User: The target is shikimate kinase from unclassified Elusimicrobiota.

Target sequence: MKNIYLIGFMGSGKTTAGRALAKRLGLRFADTDLLAQKLTGFSAADFIKKSGLKAWRKTERSVFKTTARSGGRVIALGGGIMPTKALRPVFRKSGITVYLKCGETGLFKRLAKDPTGRPLLGGGPGKAKLAIARLLKKRSPYYEKADFKLDTQGLTPAQAAAKIEKMVRGYYGNHPDK

Starting minibinder: MSRELLYEAFDIFLEVDEALENGEDPSEEMQELQEIMQKVAEEGDEEKAEVVLELMYFIDYEIEED

Computed backbone of the complex, before any changes:
Amino acid sequence: MKNIYLIGFMGSGKTTAGRALAKRLGLRFADTDLLAQKLTGFSAADFIKKSGLKAWRKTERSVFKTTARSGGRVIALGGGIMPTKALRPVFRKSGITVYLKCGETGLFKRLAKDPTGRPLLGGGPGKAKLAIARLLKKRSPYYEKADFKLDTQGLTPAQAAAKIEKMVRGYYGNHPDK
Amino acid sequence: MSRELLYEAFDIFLEVDEALENGEDPSEEMQELQEIMQKVAEEGDEEKAEVVLELMYFIDYEIEED
């Protein structure tokens, strides 16, 4: 079975839904951010402080390409790995993509929340919404080319995994070896 | 403090996004974002540090255009 790649903006639930999906399908799970941290021995922040953002992104891309050589995994992709023109052939050869989408308002609420769950105060909540809208506008053309899309707003990780499983099983039932 | 830093990062991001459309060099703003990410991470707020990292990814992708 080829890989199942979960793509999307941060806060879309790729890792948690991905673990649940892998369990439902009896597949192994990988997260490229976690693998890059394990390989380097550094968090992203520490690595970037030491070696720069471009070196971190190169590391993430290397981890992705290495993981893509084998199948049978659900793979949550870090935000530094997008299905750009350069990476699209690797995705197409090695698996299917599922875009976990969350609307501007939902992303804002997830990103702007205090860890205690209270709404954020001060600054520029309007500017934060605008920034999120700009991020989504620029990234959407890459994500919307995924093989499947799921709006995760209002879904638990388990609910998202169940819906993705249904999509994936229907696809492989009709397109063996794809 | 991490919350105020996150809103500052969004403000810087919007300035950079506009500057890139005008062909301007965002190097200073990228350094500011990196400093914000480091400070938030040092305070132990990994979620907000990841948000700032996503802003930096976006800018770096725009600079890296084929």

Expert: All structures and binding effects discussed here are computed predictions, not measurements.

User: What happens with V51M? The binder's Val51, in helix 3, rests against the target's Met10 and Leu111.

Expert: The change is predicted to be beneficial and enters the parent sequence. Methionine keeps both contacts and also reaches target Phe9, so its longer, flexible side chain probably fills this hydrophobic patch more fully.

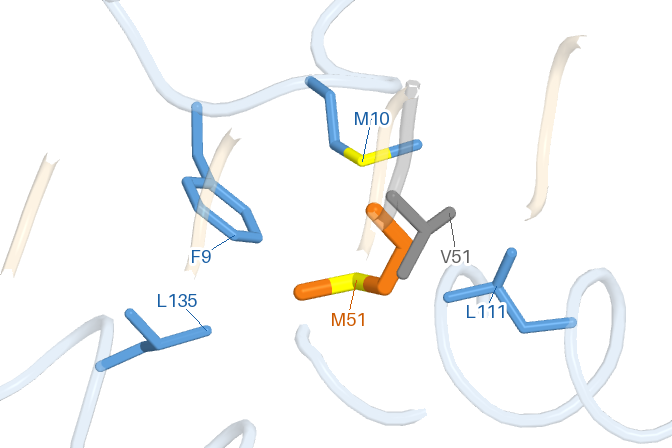
V51M near target Phe9, Met10 and Leu111, with the old side chain gray, the new one orange and target residues blue. Throughout, dashed lines are the polar contacts of just the one model drawn; the text goes by what most predictions agree on, which may be fewer bonds.

User: How about L6F with D11A, in binder helix 1? Leu6 grazes target Leu111, and Asp11 forms a salt bridge with target Lys127.

Expert: This candidate comes out behind in the prediction and is dropped. Phenylalanine leans on Leu111, but alanine cannot form the salt bridge. Either the added bulk or the missing charge could be responsible.

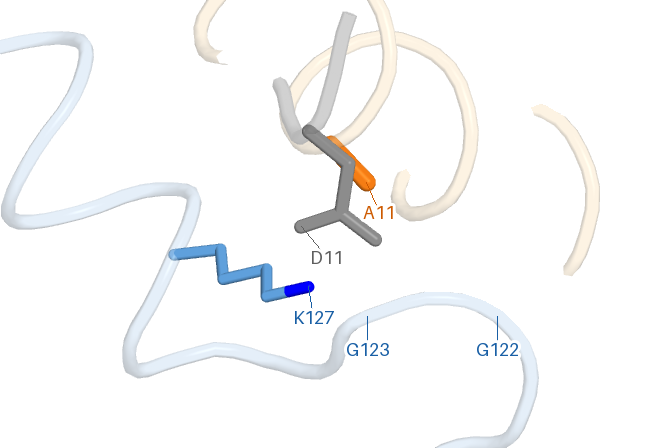
D11A beside target Gly122, Gly123 and Lys127.

User: The binder's Leu55, in helix 3, lies against target Leu135. What does L55Y do?

Expert: It is predicted to bind more weakly, so leucine stays. Tyrosine instead contacts target Leu111 and hydrogen-bonds to its backbone. The binder shifts and loses some helix 1 contacts, suggesting that the ring does not fit the original arrangement.

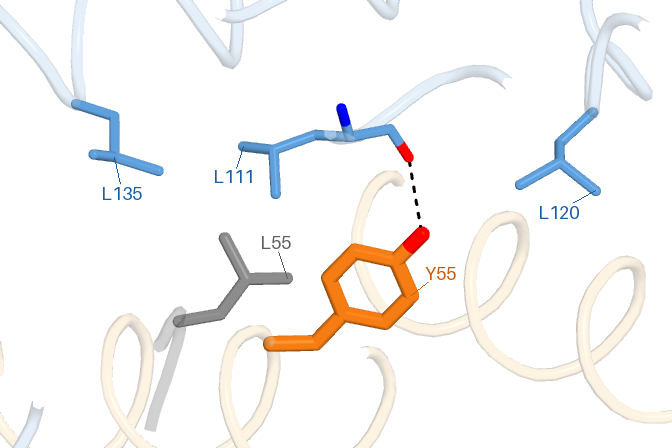
L55Y with target Leu111, Leu120 and Leu135.

User: And L6F with K48R? Binder Leu6 brushes target Leu111, while Lys48, in helix 3, contacts that leucine and hydrogen-bonds to the backbone of target Lys113.

Expert: The pair is inferior by the score, leaving the parent sequence unchanged. Phenylalanine meets Leu111, but arginine only skims the target and lacks the hydrogen bond. That loss may matter, though this candidate cannot separate the changes.

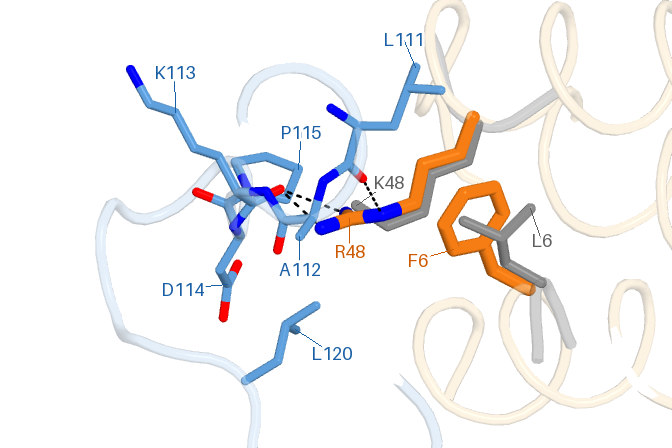
K48R and L6F near target Leu111, Ala112, Lys113 and Asp114.

User: What about K48R alone, replacing that same lysine beside target Leu111 and Lys113?

Expert: It is predicted to be deleterious and is not kept. The backbone hydrogen bond again disappears, as does the contact between binder Glu47 and target Leu111. In this setting, arginine appears to anchor the helix less well despite having the same charge.

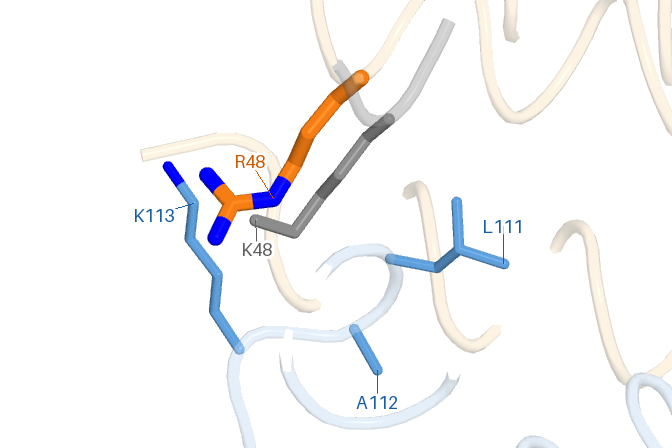
K48R beside target Leu111, Ala112 and Lys113.

User: Suppose K48R comes with E54W. Binder Glu54, also in helix 3, touches the target's Phe9 and Met10 and forms a salt bridge with its Arg139.

Expert: This candidate is predicted to bind more tightly, and both changes join the parent sequence. Tryptophan gives up the salt bridge but spreads across target Phe9, Met10, Gly79 and Arg139. Binder Arg48 now hydrogen-bonds to the backbones of target Leu111 and Lys113. Since K48R alone falls behind, the gain probably stems from the broad indole ring, which may also help the arginine settle.

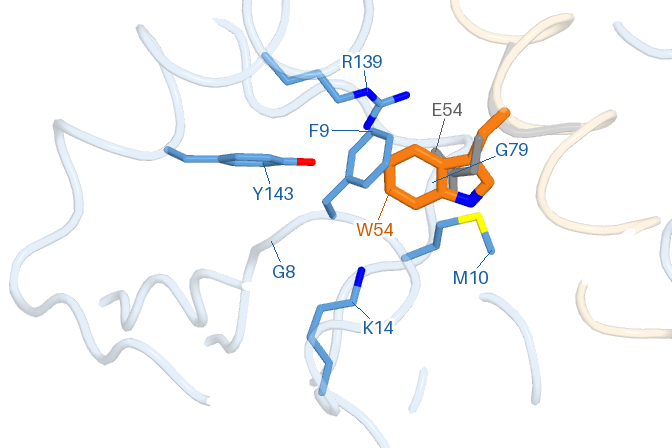
E54W among target Phe9, Met10, Gly79 and Arg139.

User: How does L55W fare, at the binder leucine that contacts target Leu135?

Expert: It comes out far behind in the prediction and is discarded. Tryptophan reaches target Leu120 and hydrogen-bonds to the backbone of target Leu111. The binder moves, and its Arg3 loses contact with target Ala112 and Asp114. As with tyrosine, a large ring here seems to disturb neighboring interactions.

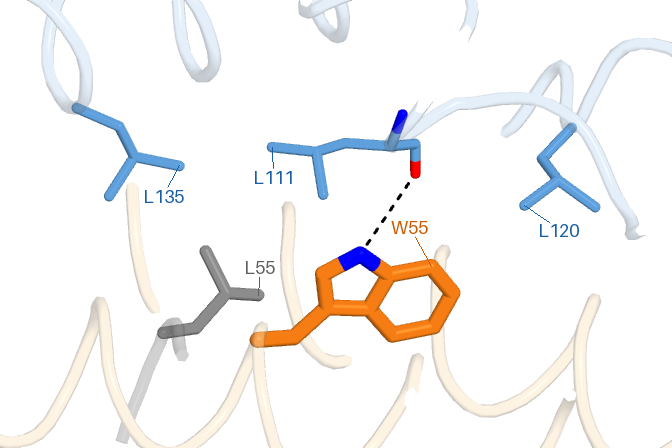
L55W with target Leu111, Leu120 and Leu135.

User: What of F58Q, D60Q and Y61F together in binder helix 3? Phe58 touches target Arg134, Leu135 and Lys138. Asp60 contacts target Leu53 and forms salt bridges with target Lys54 and Arg57, while Tyr61 rests on target Met82.

Expert: The combination is predicted to bind better and becomes the parent sequence. Gln58 stays against Leu135 and Lys138 and adds a hydrogen bond to target Arg139. Gln60 keeps its neighbors without the salt bridges, and Phe61 extends to target Thr84 and Tyr142. The new hydrogen bond and ring contacts may outweigh the lost charge pairing, but no single change can be credited.

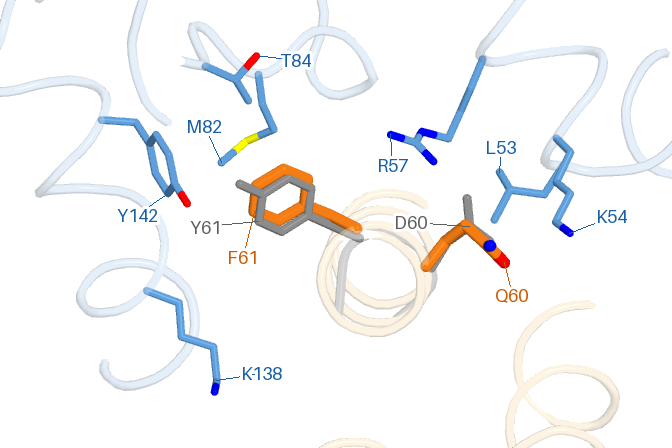
Y61F and D60Q with target Leu53, Lys54, Arg57, Met82, Thr84 and Tyr142.

User: Consider R3L with E62D. Binder Arg3, in helix 1, touches target Ala112, Asp114 and Leu120 and hydrogen-bonds to the Ala112 backbone. Binder Glu62, in helix 3, forms a salt bridge with target Lys138.

Expert: This candidate is predicted to bind much more weakly, so neither change stays. Leucine makes only glancing contact and cannot supply the hydrogen bond, whereas aspartate pairs with target Lys138 and Arg139. Losing the arginine is a plausible cause, although the shorter acid could contribute.

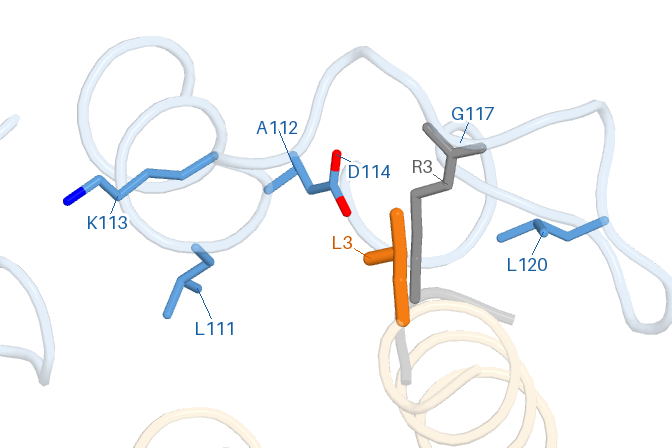
R3L near target Ala112, Asp114 and Leu120.

User: What if R3L accompanies L55W? Binder Arg3 has those same contacts, while Leu55 now only brushes target Leu135.

Expert: The pair is far inferior by the score and is set aside. Leu3 touches the arginine's former partners without the hydrogen bond, and Trp55 lies against target Ala131 and Leu135. Binder Glu50 also approaches target Asp33. The missing bond and repulsion between these acids may outweigh the added packing.

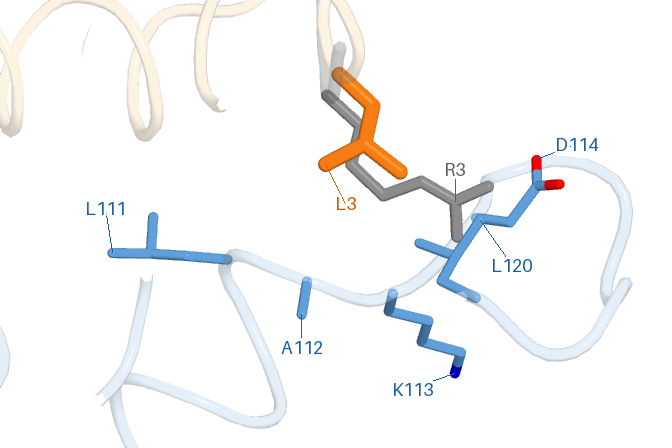
R3L with target Leu111, Ala112, Asp114 and Leu120.

User: And L55W by itself in this parent sequence, where the leucine just grazes target Leu135?

Expert: It is predicted to be strongly deleterious, and leucine remains. Tryptophan contacts target Leu120, while binder Arg3 loses its hold on that residue and on target Ala112. Binder Glu50 again nears target Asp33. Bulk at position 55 seems costly even with the arginine present.

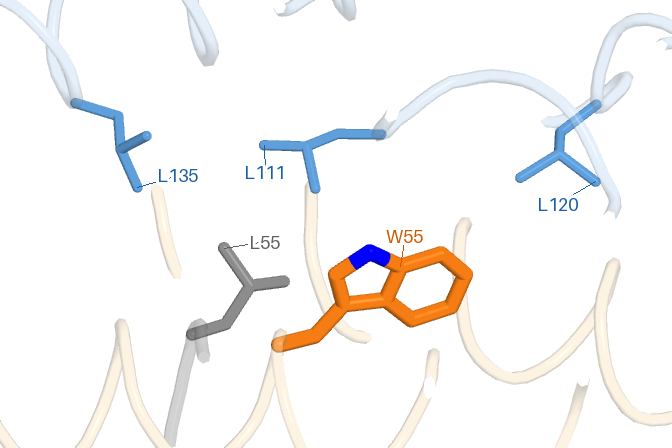
L55W beside target Leu111, Leu120 and Leu135.

User: How do Q34N, M56Q and Q60N do together? Binder Gln34, in helix 2, touches target Ile48. In helix 3, Met56 contacts target Leu53, and Gln60 contacts target Leu53, Lys54 and Arg57.

Expert: The candidate is predicted to bind far worse, so the parent sequence stands. Asn34 has no stable contact, Asn60 retains only Arg57, and Gln56 puts a polar group against Leu53. Shorter reach and a poorer hydrophobic match are likely explanations, though their shares are unknown.

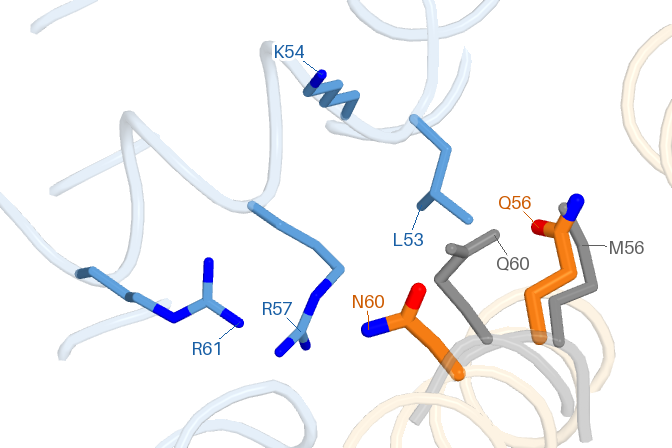
Q60N and M56Q near target Leu53, Lys54 and Arg57.

User: What about Y7R, L14Y and Q58Y? In binder helix 1, Tyr7 rests on target Ala128, and Leu14 on target Lys127, Leu130, Ala131 and Arg134. Binder Gln58 touches target Leu135 and Lys138 and hydrogen-bonds to target Arg139.

Expert: These changes come out behind in the prediction and are not carried forward. Arg7 finds no steady partner, and Tyr14 keeps only Lys127 and Leu130. Tyr58 gains contact with Arg134 but lacks the hydrogen bond. Any of these losses could account for the result.

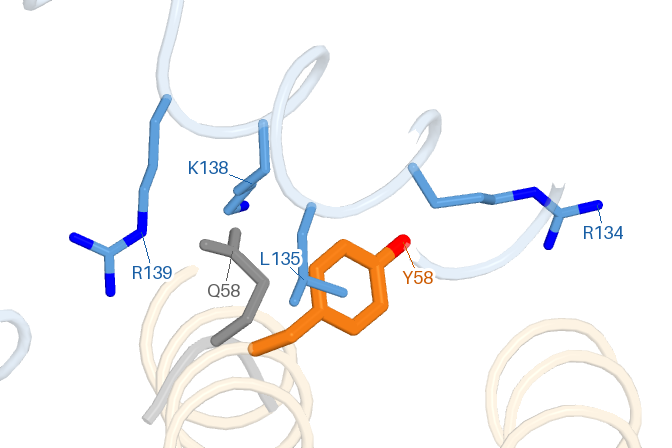
Q58Y with target Arg134, Leu135, Lys138 and Arg139.

User: What does R3L do alongside L6F? Binder Arg3 holds target Ala112, Asp114 and Leu120, and Leu6 now sits against target Leu111.

Expert: Together they are predicted to be strongly deleterious, and both are dropped. Leu3 only skims target Leu121, and Phe6 scarcely reaches Leu111, suggesting that the start of helix 1 loosens from the target.

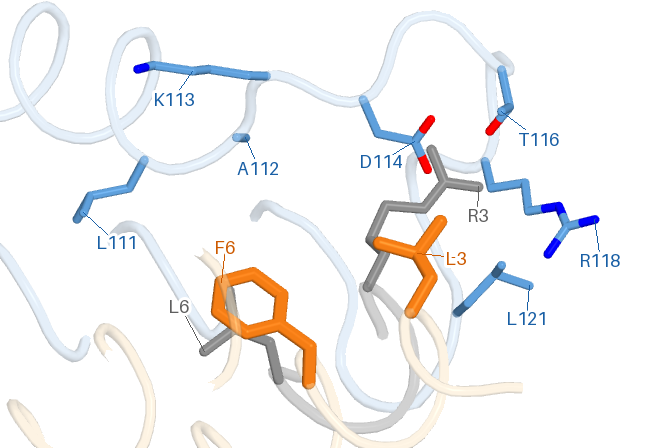
R3L and L6F near target Leu111, Ala112, Asp114 and Leu121.

User: And L6F alone, at that contact with target Leu111?

Expert: It is predicted to bind worse, so leucine stays. The ring still contacts Leu111, but binder Arg3 loses target Ala112 and Leu120, perhaps displaced by the extra bulk. The larger drop when R3L is included suggests that the arginine itself matters.

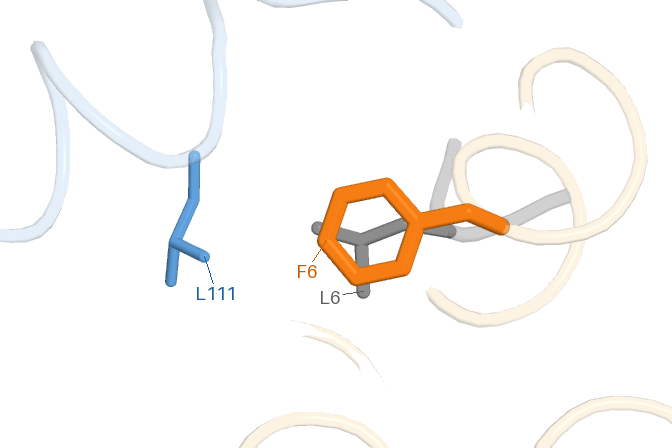
L6F beside target Leu111.

User: Which design is best overall, and what does this target want from a binder?

Expert: The best carries K48R, V51M, E54W, F58Q, D60Q and Y61F. It is predicted to bind far better than the starting design, with a confidently modelled interface.

Final sequence: MSRELLYEAFDIFLEVDEALENGEDPSEEMQELQEIMQKVAEEGDEERAEMVLWLMYQIQFEIEED

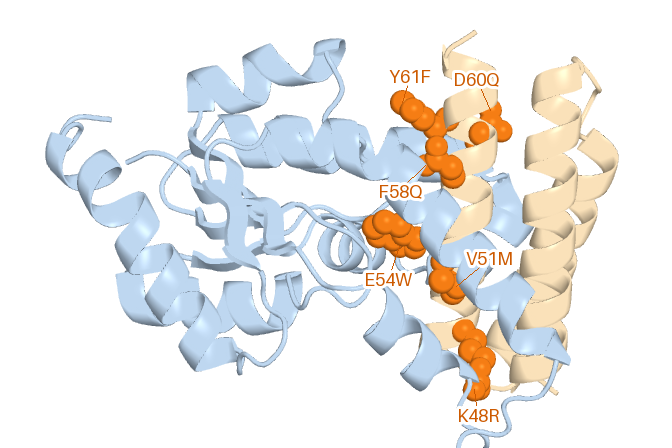
The final complex, with the target pale blue, the binder pale orange and side chains that differ from the start as orange spheres.

The predictions favor generous hydrophobic coverage of the target's Phe9 and Met10 loop, supplied by a flexible Met51 and a broad Trp54 in binder helix 3. Farther along, they favor Gln58, Gln60 and Phe61 as a group, placing amides beside basic target residues and a nonpolar ring against target Met82 and Tyr142.

The target backbone from Leu111 to Lys113 appears to suit long hydrogen-bond donors, namely binder Arg3 and Arg48, though Arg48 comes out ahead only alongside Trp54. In the model, binder Tyr7, Phe10, Phe13 and Leu14 cover the target helix around Ala131, and binder Gln34, Met37, Met56 and Tyr57 cover the region around target Ile48 and Leu53. Binder acids, including Asp17 and Glu62, pair with nearby positive charges. None of these supporting positions is tested alone.

The predictions disfavor aromatic replacements for binder Leu6 and Leu55, especially tryptophan at 55, and leucine in place of Arg3. They also disfavor shortening Gln34 and Gln60 while making position 56 polar. Larger side chains seem to help where they fill available space without dislodging the binder's other anchors.